The target is an RNA-binding protein from Bacteroidota, possibly a single domain of it, and the binder is a 91-residue helical minibinder.

Target sequence: MRRSKGQPIGEVIKELLKNYDITSKFNEAHIITSWDKLMGPSVTKYTVKIEVEKRILFVKLSNAALKQELSYARQKIKKMLNDEVGEEVLLDVRIY

Starting binder: SLEDMTKEELKKLIEKLYEIVEELDKKAKENPGDKELIKLLIYALIAYIEAYIAYVQKERKDGFDDEDKEDVEYMLSEAEVIVKILKYLLQ

Here is the predicted structure of the unmutated complex.
Amino acid sequence: MRRSKGQPIGEVIKELLKNYDITSKFNEAHIITSWDKLMGPSVTKYTVKIEVEKRILFVKLSNAALKQELSYARQKIKKMLNDEVGEEVLLDVRIY
Amino acid sequence: SLEDMTKEELKKLIEKLYEIVEELDKKAKENPGDKELIKLLIYALIAYIEAYIAYVQKERKDGFDDEDKEDVEYMLSEAEVIVKILKYLLQ
């Protein structure tokens, strides 16, 4: 891998893997693995299940107050996660 | 462990892992429905990137220019994220 200004290593790996029809799954995994970092331990503690299906993030929470709070913030969560990946991976976020 | 290896040992390991990655990439392209080859390729990529991280970390201890230091820290941070992503794909 060659270092250059402004070229993320993640783009190099995605380019290598694009021939194997897993680029979308790579981007989805990037969203999912970023959840803990971006939401913090208070949210992660109550996250029961997280998955991406058809560009929708589904998050199951075990705390009713947190569930209501994050449901109001769905658009902010979507933007924050998409910005982390650098692409519009998610079209929607659903809390249940 | 990788942390116990010398820079020279890590360099040789990286070269071997690069060859393995290239061979698996070629085989996977020749056998596009073989999901096990893709899994092996991902395993090899993880090993390669982890060895590369360890090597760069030993180079960092020897000192870099300020410009190289910023680029190295960015590269290390991103490489660690990529390893996490690849490991998740194998679940």
């Amino acid at each position: 891998m060659r270092r250059s200004k402004g070229q993320p290593i993640g783009e190099v790996i995605k380019e290598l893997l694009k021939n194997y029809d897993i680029t979308s799954k790579f981007n989805e995994a990037h969203i999912i693995t970023s959840w803990d970092k971006l939401m913090g331990p208070s949210v992660t503690k109550y996250t029961v299940k997280i998955e991406v299906e058809k560009r929708i993030l589904f998050v199951k929470l075990s705390n009713a107050a947190l569930k209501q709070e994050l449901s109001y913030a769905r658009q902010k969560i979507k933007k924050m996660l998409n910005d982390e990946v650098g692409e519009e991976v998610l079209l929607d976020v659903r809390i249940y | 462990s990788l942390e116990d290896m010398t820079k020279e040992e890590l360099k040789k390991l990286i070269e071997k892992l690069y060859e393995i990655v290239e061979e698996l990439d070629k085989k996977a392209k020749e056998n596009p429905g073989d999901k096990e080859l893709i899994k092996l390729l991902i395993y090899a990529l993880i090993a390669y990137i982890e060895a590369y991280i360890a090597y760069v970390q030993k180079e960092r201890k020897d000192g870099f220019d300020d410009e190289d230091k910023e680029d190295v820290e960015y590269m290390l941070s991103e490489a660690e994220v990529i390893v996490k992503i690849l490991k998740y794909l194998l679940q």

The site runs from the target's N-terminal loop across a helical surface bearing Ile9, Ile13, Leu16, Leu17, Tyr20, Phe26, Ala29, His30 and Thr33. At the start, the binder's first two helices meet the region around Leu16 and Tyr20, while its third stretches from the target's Arg3 to Thr33. All structures and changes in binding described here are computed, and none is confirmed by measurement.

## Design 1

The binder edits Lys29Arg, Asp71Glu and Ile85Asn are together predicted to weaken binding. Originally, Lys29 rests on the target's Tyr20, Asp71 forms a salt bridge with its Arg3, and Ile85 lies against its Phe26, Ala29 and His30. The edited binder has no reliable placement, so the loss cannot be traced to a particular contact.

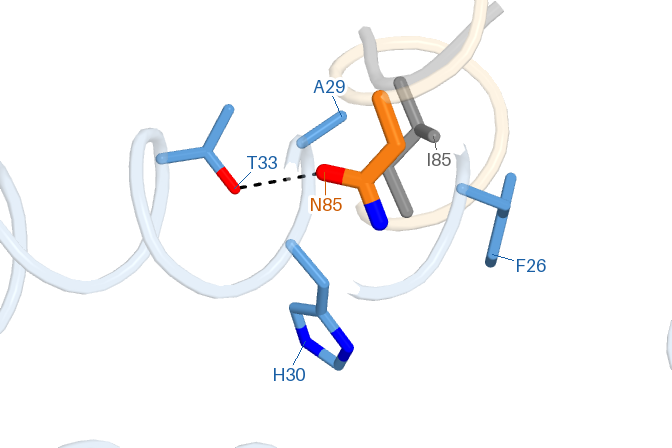
Ile85Asn near the target's Phe26, Ala29, His30 and Thr33, with the old side chain gray, the new one orange and target residues blue. The close-ups each come from a single predicted structure, whose polar contacts are dashed; some don't hold up in repeat predictions, and the text doesn't count them.

## Design 2

With Tyr48Trp and Lys84Pro, the binder outperforms the start in silico. Position 48 trades the target's Met1 for its Ile9, a branched hydrocarbon that plausibly suits the broad indole ring. Pro84 touches the target's Thr33, as lysine did. Elsewhere, binder Asp25 and Tyr74 gain the target's Leu16 and Pro8, respectively, while binder Leu86 loses Phe26. Both edits carry forward, their contributions unseparated.

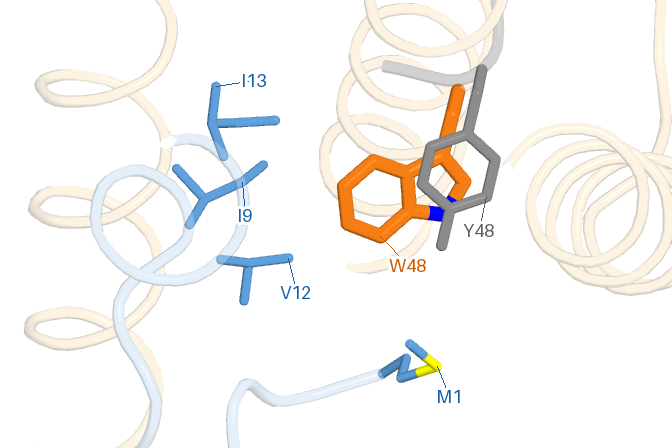
Tyr48Trp with the target's Met1, Ile9, Val12 and Ile13.

## Design 3

Glu59Met and Ile85Gln make the binder much less likely to bind, by the model, than design 2. Glu59 has no lasting contact with the target, whereas Ile85 covers its Phe26, Ala29 and His30. No dependable pose emerges. An amide may sit poorly on that largely nonpolar patch, though Met59 could also contribute.

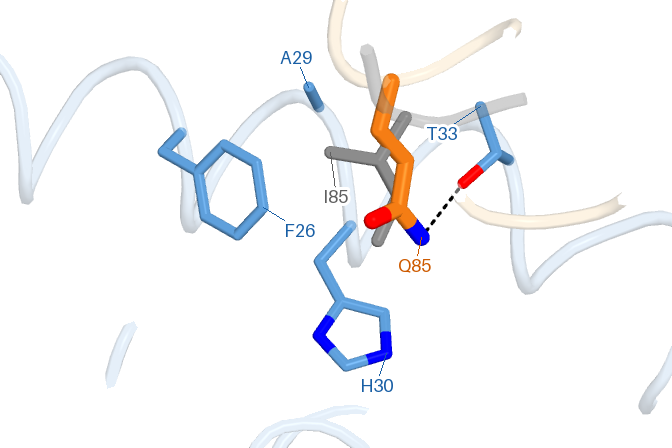
Ile85Gln beside the target's Phe26, Ala29, His30 and Thr33.

## Design 4

Combining Lys29Glu and Leu86Tyr is predicted to weaken binding greatly relative to design 2. Beforehand, Lys29 leans on the target's Tyr20 and Leu86 on its Ile13; afterwards, the binder's position is uncertain. Either the charge reversal or a hydroxyl brought into nonpolar surroundings could be responsible.

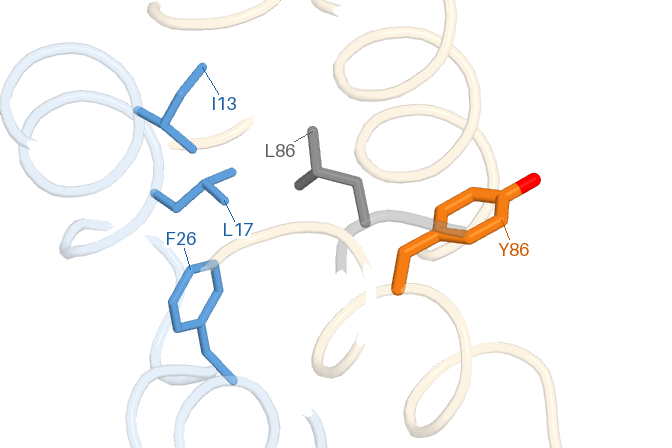
Leu86Tyr, laid onto the earlier design's pose, with the target's Ile13, Leu17 and Phe26.

## Design 5

Glu15Asp, Tyr55Leu and Val81Ile leave predicted binding about the same. Position 15 stays clear of the target, position 55 gives up the target's Met1, and Ile81 meets its His30 just as valine did. Binder Asp68 gains a salt bridge with target Lys5. These changes may be minor or may cancel, and design 2 remains the best design so far.

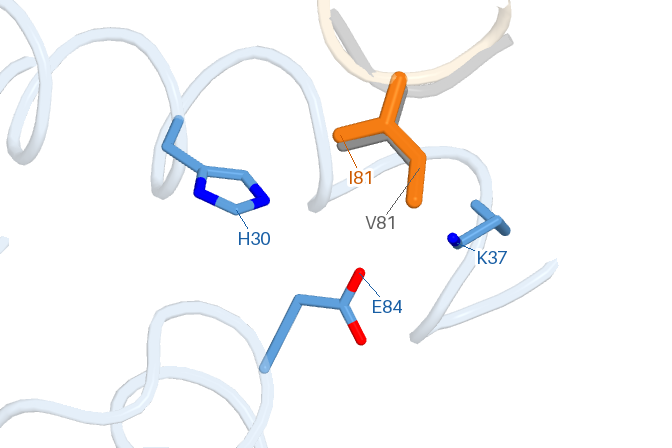
Val81Ile with the target's His30, Lys37 and Glu84.

## Design 6

The binder carrying Ala28Asn and Asp71Glu underperforms design 2 in silico. Asn28 still touches the target's Tyr20, but neighboring binder Lys29 no longer does, perhaps because the larger side chain disturbs the fit around the ring. Asp71 has no persistent contact in design 2, and Glu71 only grazes the target's Arg2 and Arg3.

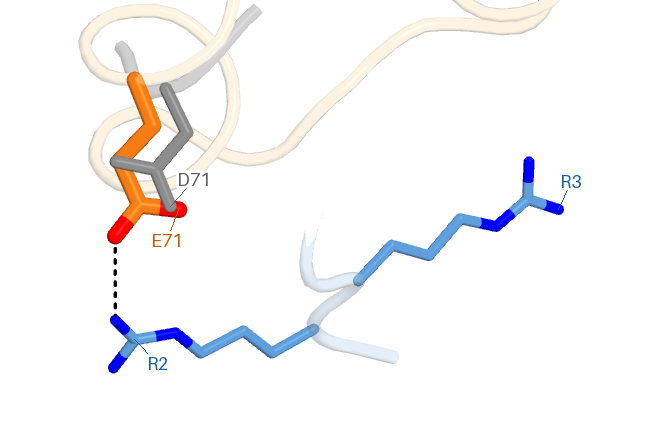
Asp71Glu near the target's Arg2 and Arg3.

## Design 7

Val21Ile, Leu45Val and Tyr88Asp yield a binder predicted to bind far more weakly than design 2. In that design, Val21 brushes the target's Leu16, Leu45 nestles against its Ile13, Leu16 and Leu17, and Tyr88 spans its Ala29, Ile32 and Thr33. The model cannot place the variant with confidence. Shortening one hydrophobic side chain and replacing another with a charge probably undermines both patches.

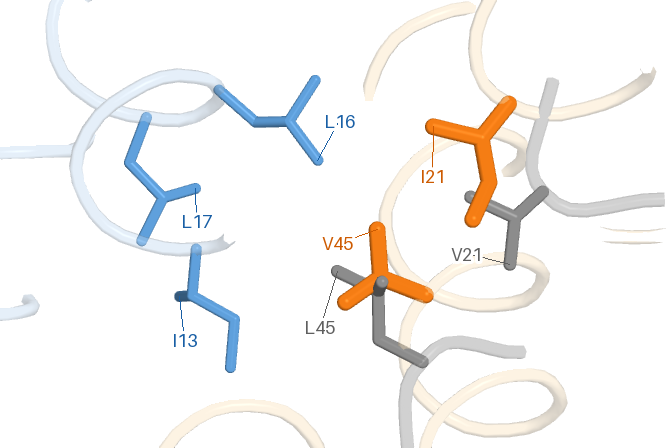
Leu45Val and Val21Ile with the target's Ile13, Leu16 and Leu17.

## Design 8

With Glu78Leu and Leu86Phe, the binder is less likely to bind than design 2, by the model. Glu78 hydrogen-bonds to the backbone of the target's Ile9 and Gly10; leucine cannot, and meets Ile13 instead. Phe86 keeps the target's Ile13 and adds Leu16 and Phe26. The pose shifts, bringing binder Tyr18 and Val21 onto target Ile9, while binder Asp25 loses its hydrogen bonds to Tyr20. The extra packing seems not to repay the lost polar anchors.

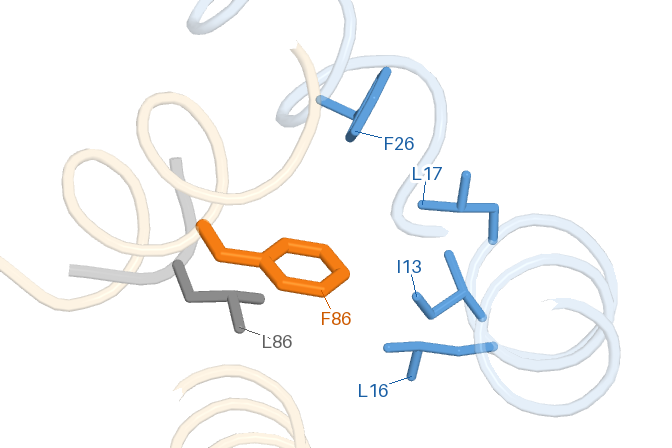
Leu86Phe among the target's Ile13, Leu16, Leu17 and Phe26.

## Design 9

Tyr55Phe with Ile85Met underperforms design 2 by a wide margin in silico. The original residues touch the target's Met1 and its Phe26–Ala29–His30 patch, respectively, and the variant has no trustworthy pose. Since design 5 tolerates losing Tyr55, suspicion falls on Met85. Methionine is nonpolar, so the trouble at this position may involve length or shape.

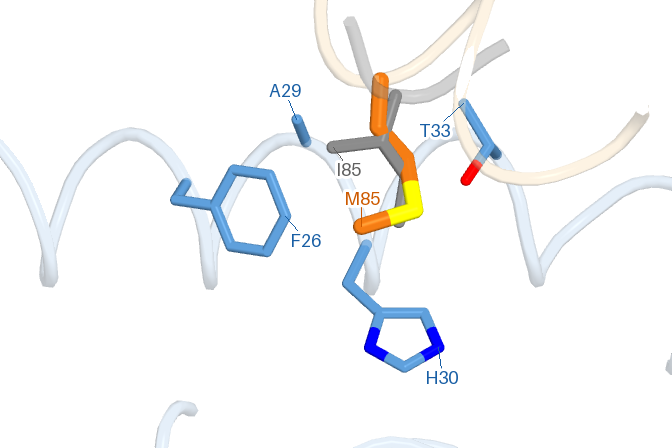
Ile85Met beside the target's Phe26, Ala29, His30 and Thr33.

## Design 10

Tyr18Phe and Met75Glu are predicted to strengthen binding greatly over design 2. Tyr18 has no regular partner, but Phe18 lies against the target's Arg3, as binder Trp48 now does too. Met75 only skims the target's Arg3 and Ile9, whereas Glu75 rests on Ile9 and hydrogen-bonds to its backbone.

Aromatic faces suit arginine, and a carboxylate suits the exposed backbone NH groups at the start of a helix, so either edit could help. Binder Leu86 also regains target Phe26, although binder Asp25, Ile49 and Tyr74 lose some packing. Both edits are kept in the new best design so far.

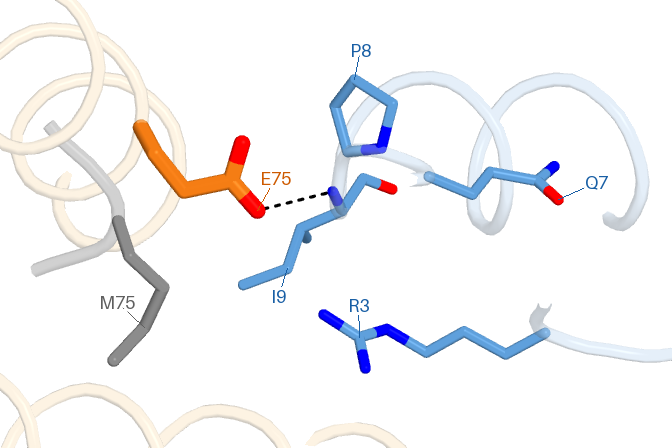
Met75Glu with the target's Arg3, Gln7, Pro8 and Ile9.

## Design 11

Tyr52Val, Glu75Ala and Ile82Leu give a binder predicted to bind much more weakly than design 10. Val52 hardly reaches the target's Ile9, which tyrosine covered, and Ala75 loses both packing and the backbone hydrogen bond there. Position 82 moves from the target's Ile13 to Ile9 and Gly10. Despite some new contacts, binder Leu45, Leu86 and Tyr88 lose target Leu16, Phe26 and Thr33, respectively. A loosened grip around Ile9 is a plausible cause.

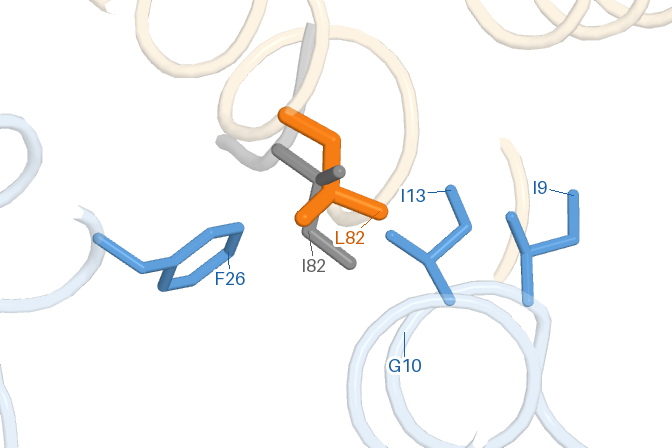
Ile82Leu with the target's Ile9, Gly10, Ile13 and Phe26.

## Design 12

Val81Ile, Ile85Ser and Leu86Phe together outperform design 10 in silico. Ile81 stays on the target's His30, while Ser85 lets go of it but keeps Phe26 and Ala29. Where Leu86 reached only the target's Phe26, Phe86 also meets Ile13 and Leu17. Binder Leu45 gains target Ile13, and binder Ile82 gains Phe26.

Small serine may leave room for the neighboring ring to settle, so position 85 need not be strictly hydrophobic. Phe86 also appears in design 8, but there Glu78 is missing. No edit is isolated, and all three carry forward.

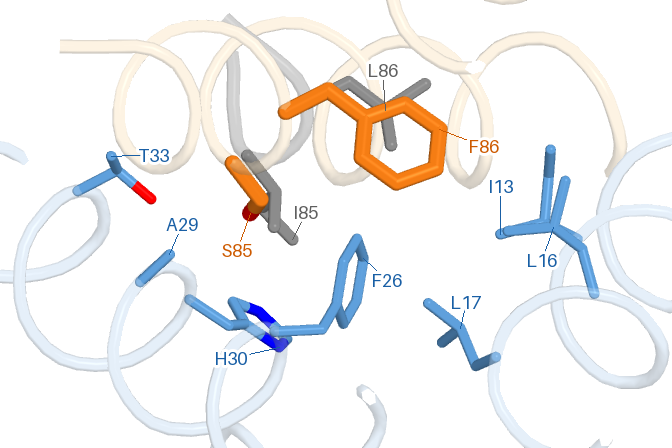
Ile85Ser and Leu86Phe with the target's Ile13, Leu16, Leu17, Phe26, Ala29, His30 and Thr33.

## Design 13

Adding Ala28Leu, Glu73Asp and Glu78Asp is predicted to weaken binding relative to design 12. Leu28 keeps the target's Tyr20, and position 73 remains out of contact. Glu78's hydrogen bond to the backbone of target Gly10 dwindles to a faint touch, suggesting that aspartate is too short, though Leu28 may share the blame. New packing on the target's Tyr20, Ile22 and Ile9 does not compensate.

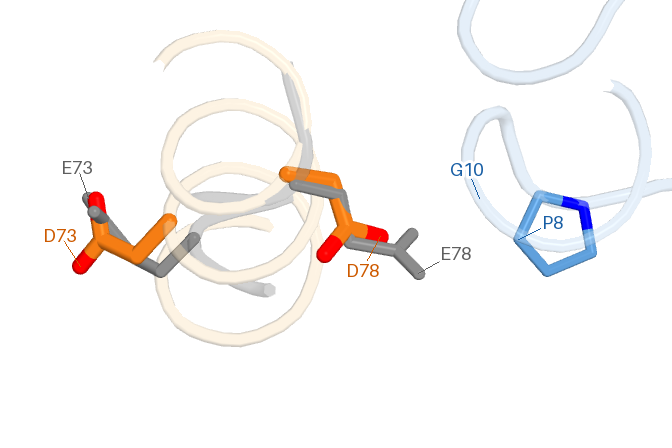
Glu78Asp and Glu73Asp, with the target's Pro8 and Gly10.

## Design 14

By the model, Leu45Ala and Ile49Gly make binding far less likely than for design 12. Leu45 sits on the target's Ile13 and Leu16, and Ile49 on its Ile9 and Ile13; neither replacement holds any of these. The binder shifts, and its Tyr52, Glu75 and Glu78 lose their links to target Ile9, Arg3 and Gly10, respectively. The edits probably hollow out the hydrophobic center, and glycine may also destabilize the helix.

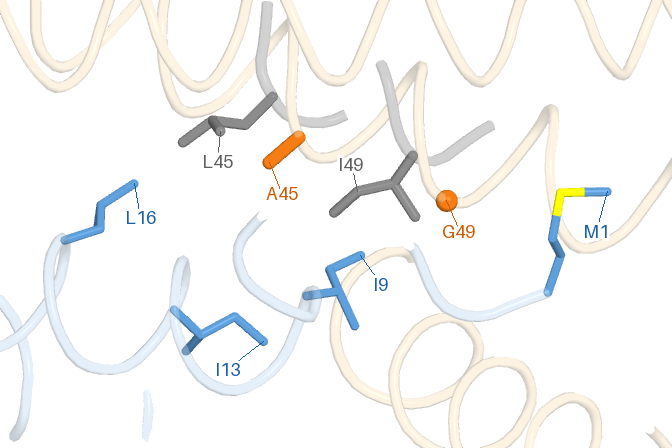
Leu45Ala and Ile49Gly with the target's Met1, Ile9, Ile13 and Leu16.

## Design 15

The pair Thr6Ser and Ala28Leu underperforms design 12 in silico. Position 6, in a binder loop, has no sustained target contact either way, and Leu28 touches the target's Tyr20 as alanine does. Binder Glu75 loses its salt bridge to target Arg3, an indirect effect that the local contacts do not explain.

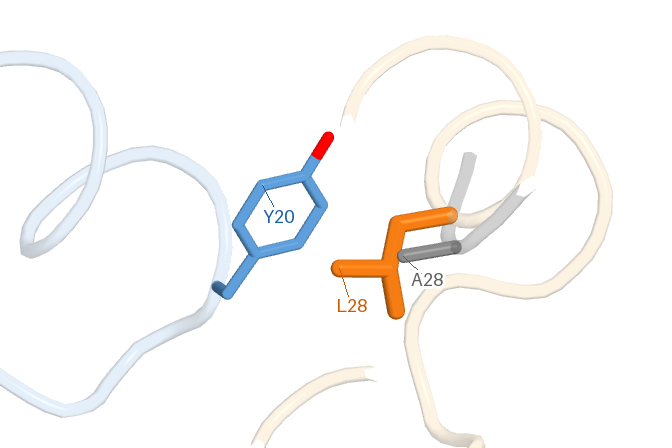
Ala28Leu against the target's Tyr20.

## Design 16

With Glu15Asp and Ala28Leu, the binder is predicted to bind more weakly than design 12. Position 15 stays off the interface, Leu28 stays on the target's Tyr20, and the salt bridge from binder Glu75 to target Arg3 again disappears. Because design 5 tolerates Glu15Asp, Leu28 is the likelier cause, perhaps through its bulk.

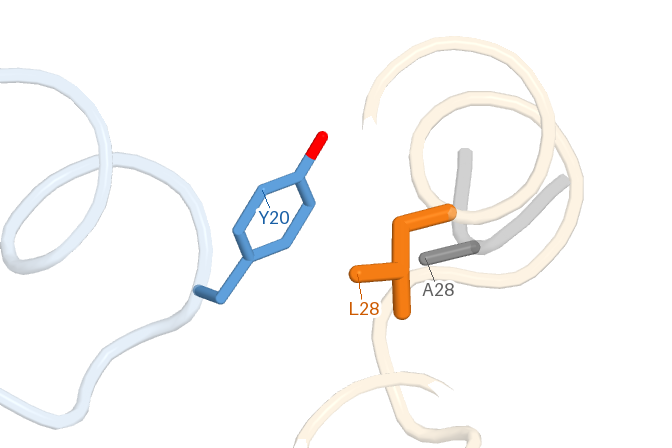
Ala28Leu beside the target's Tyr20.

## The resulting binder

Design 12 is the best overall, with a confidently modelled interface and far stronger predicted binding than the start. It carries Tyr18Phe, Tyr48Trp, Met75Glu, Val81Ile, Lys84Pro, Ile85Ser and Leu86Phe.

Final binder: SLEDMTKEELKKLIEKLFEIVEELDKKAKENPGDKELIKLLIYALIAWIEAYIAYVQKERKDGFDDEDKEDVEYELSEAEIIVPSFKYLLQ

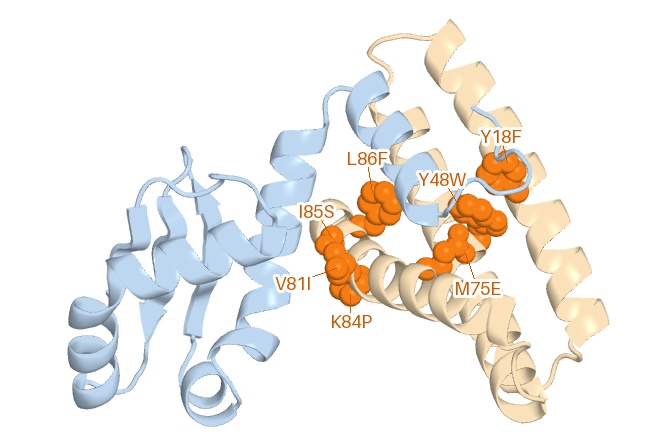
The final complex, with the target pale blue, the binder pale orange and side chains that differ from the start as orange spheres.

## What this target wants

The predictions favor substantial hydrophobic side chains over the target's Ile9, Ile13, Leu16, Leu17 and Phe26, supplied by binder Leu45, Trp48, Ile49, Tyr52, Ile82 and Phe86. Binder Tyr88 and Leu89 extend that cover around the target's Ala29.

At the target's N-terminal end, they favor glutamates at binder positions 75 and 78, long enough to reach the backbone of Ile9 and Gly10. Binder Glu75 also pairs with target Arg3, against which binder Phe18 and Trp48 lie. At the target's Tyr20, the favored arrangement is a small binder Ala28 beside the hydrogen-bonding Asp25. Binder position 85 accommodates isoleucine, or serine alongside Ile81 and Phe86.

The predictions disfavor designs that shrink binder positions 45 and 49, remove or shorten those glutamates, enlarge position 28, or put asparagine, glutamine or methionine at 85. Every design combines edits, so these single-position preferences remain inferences.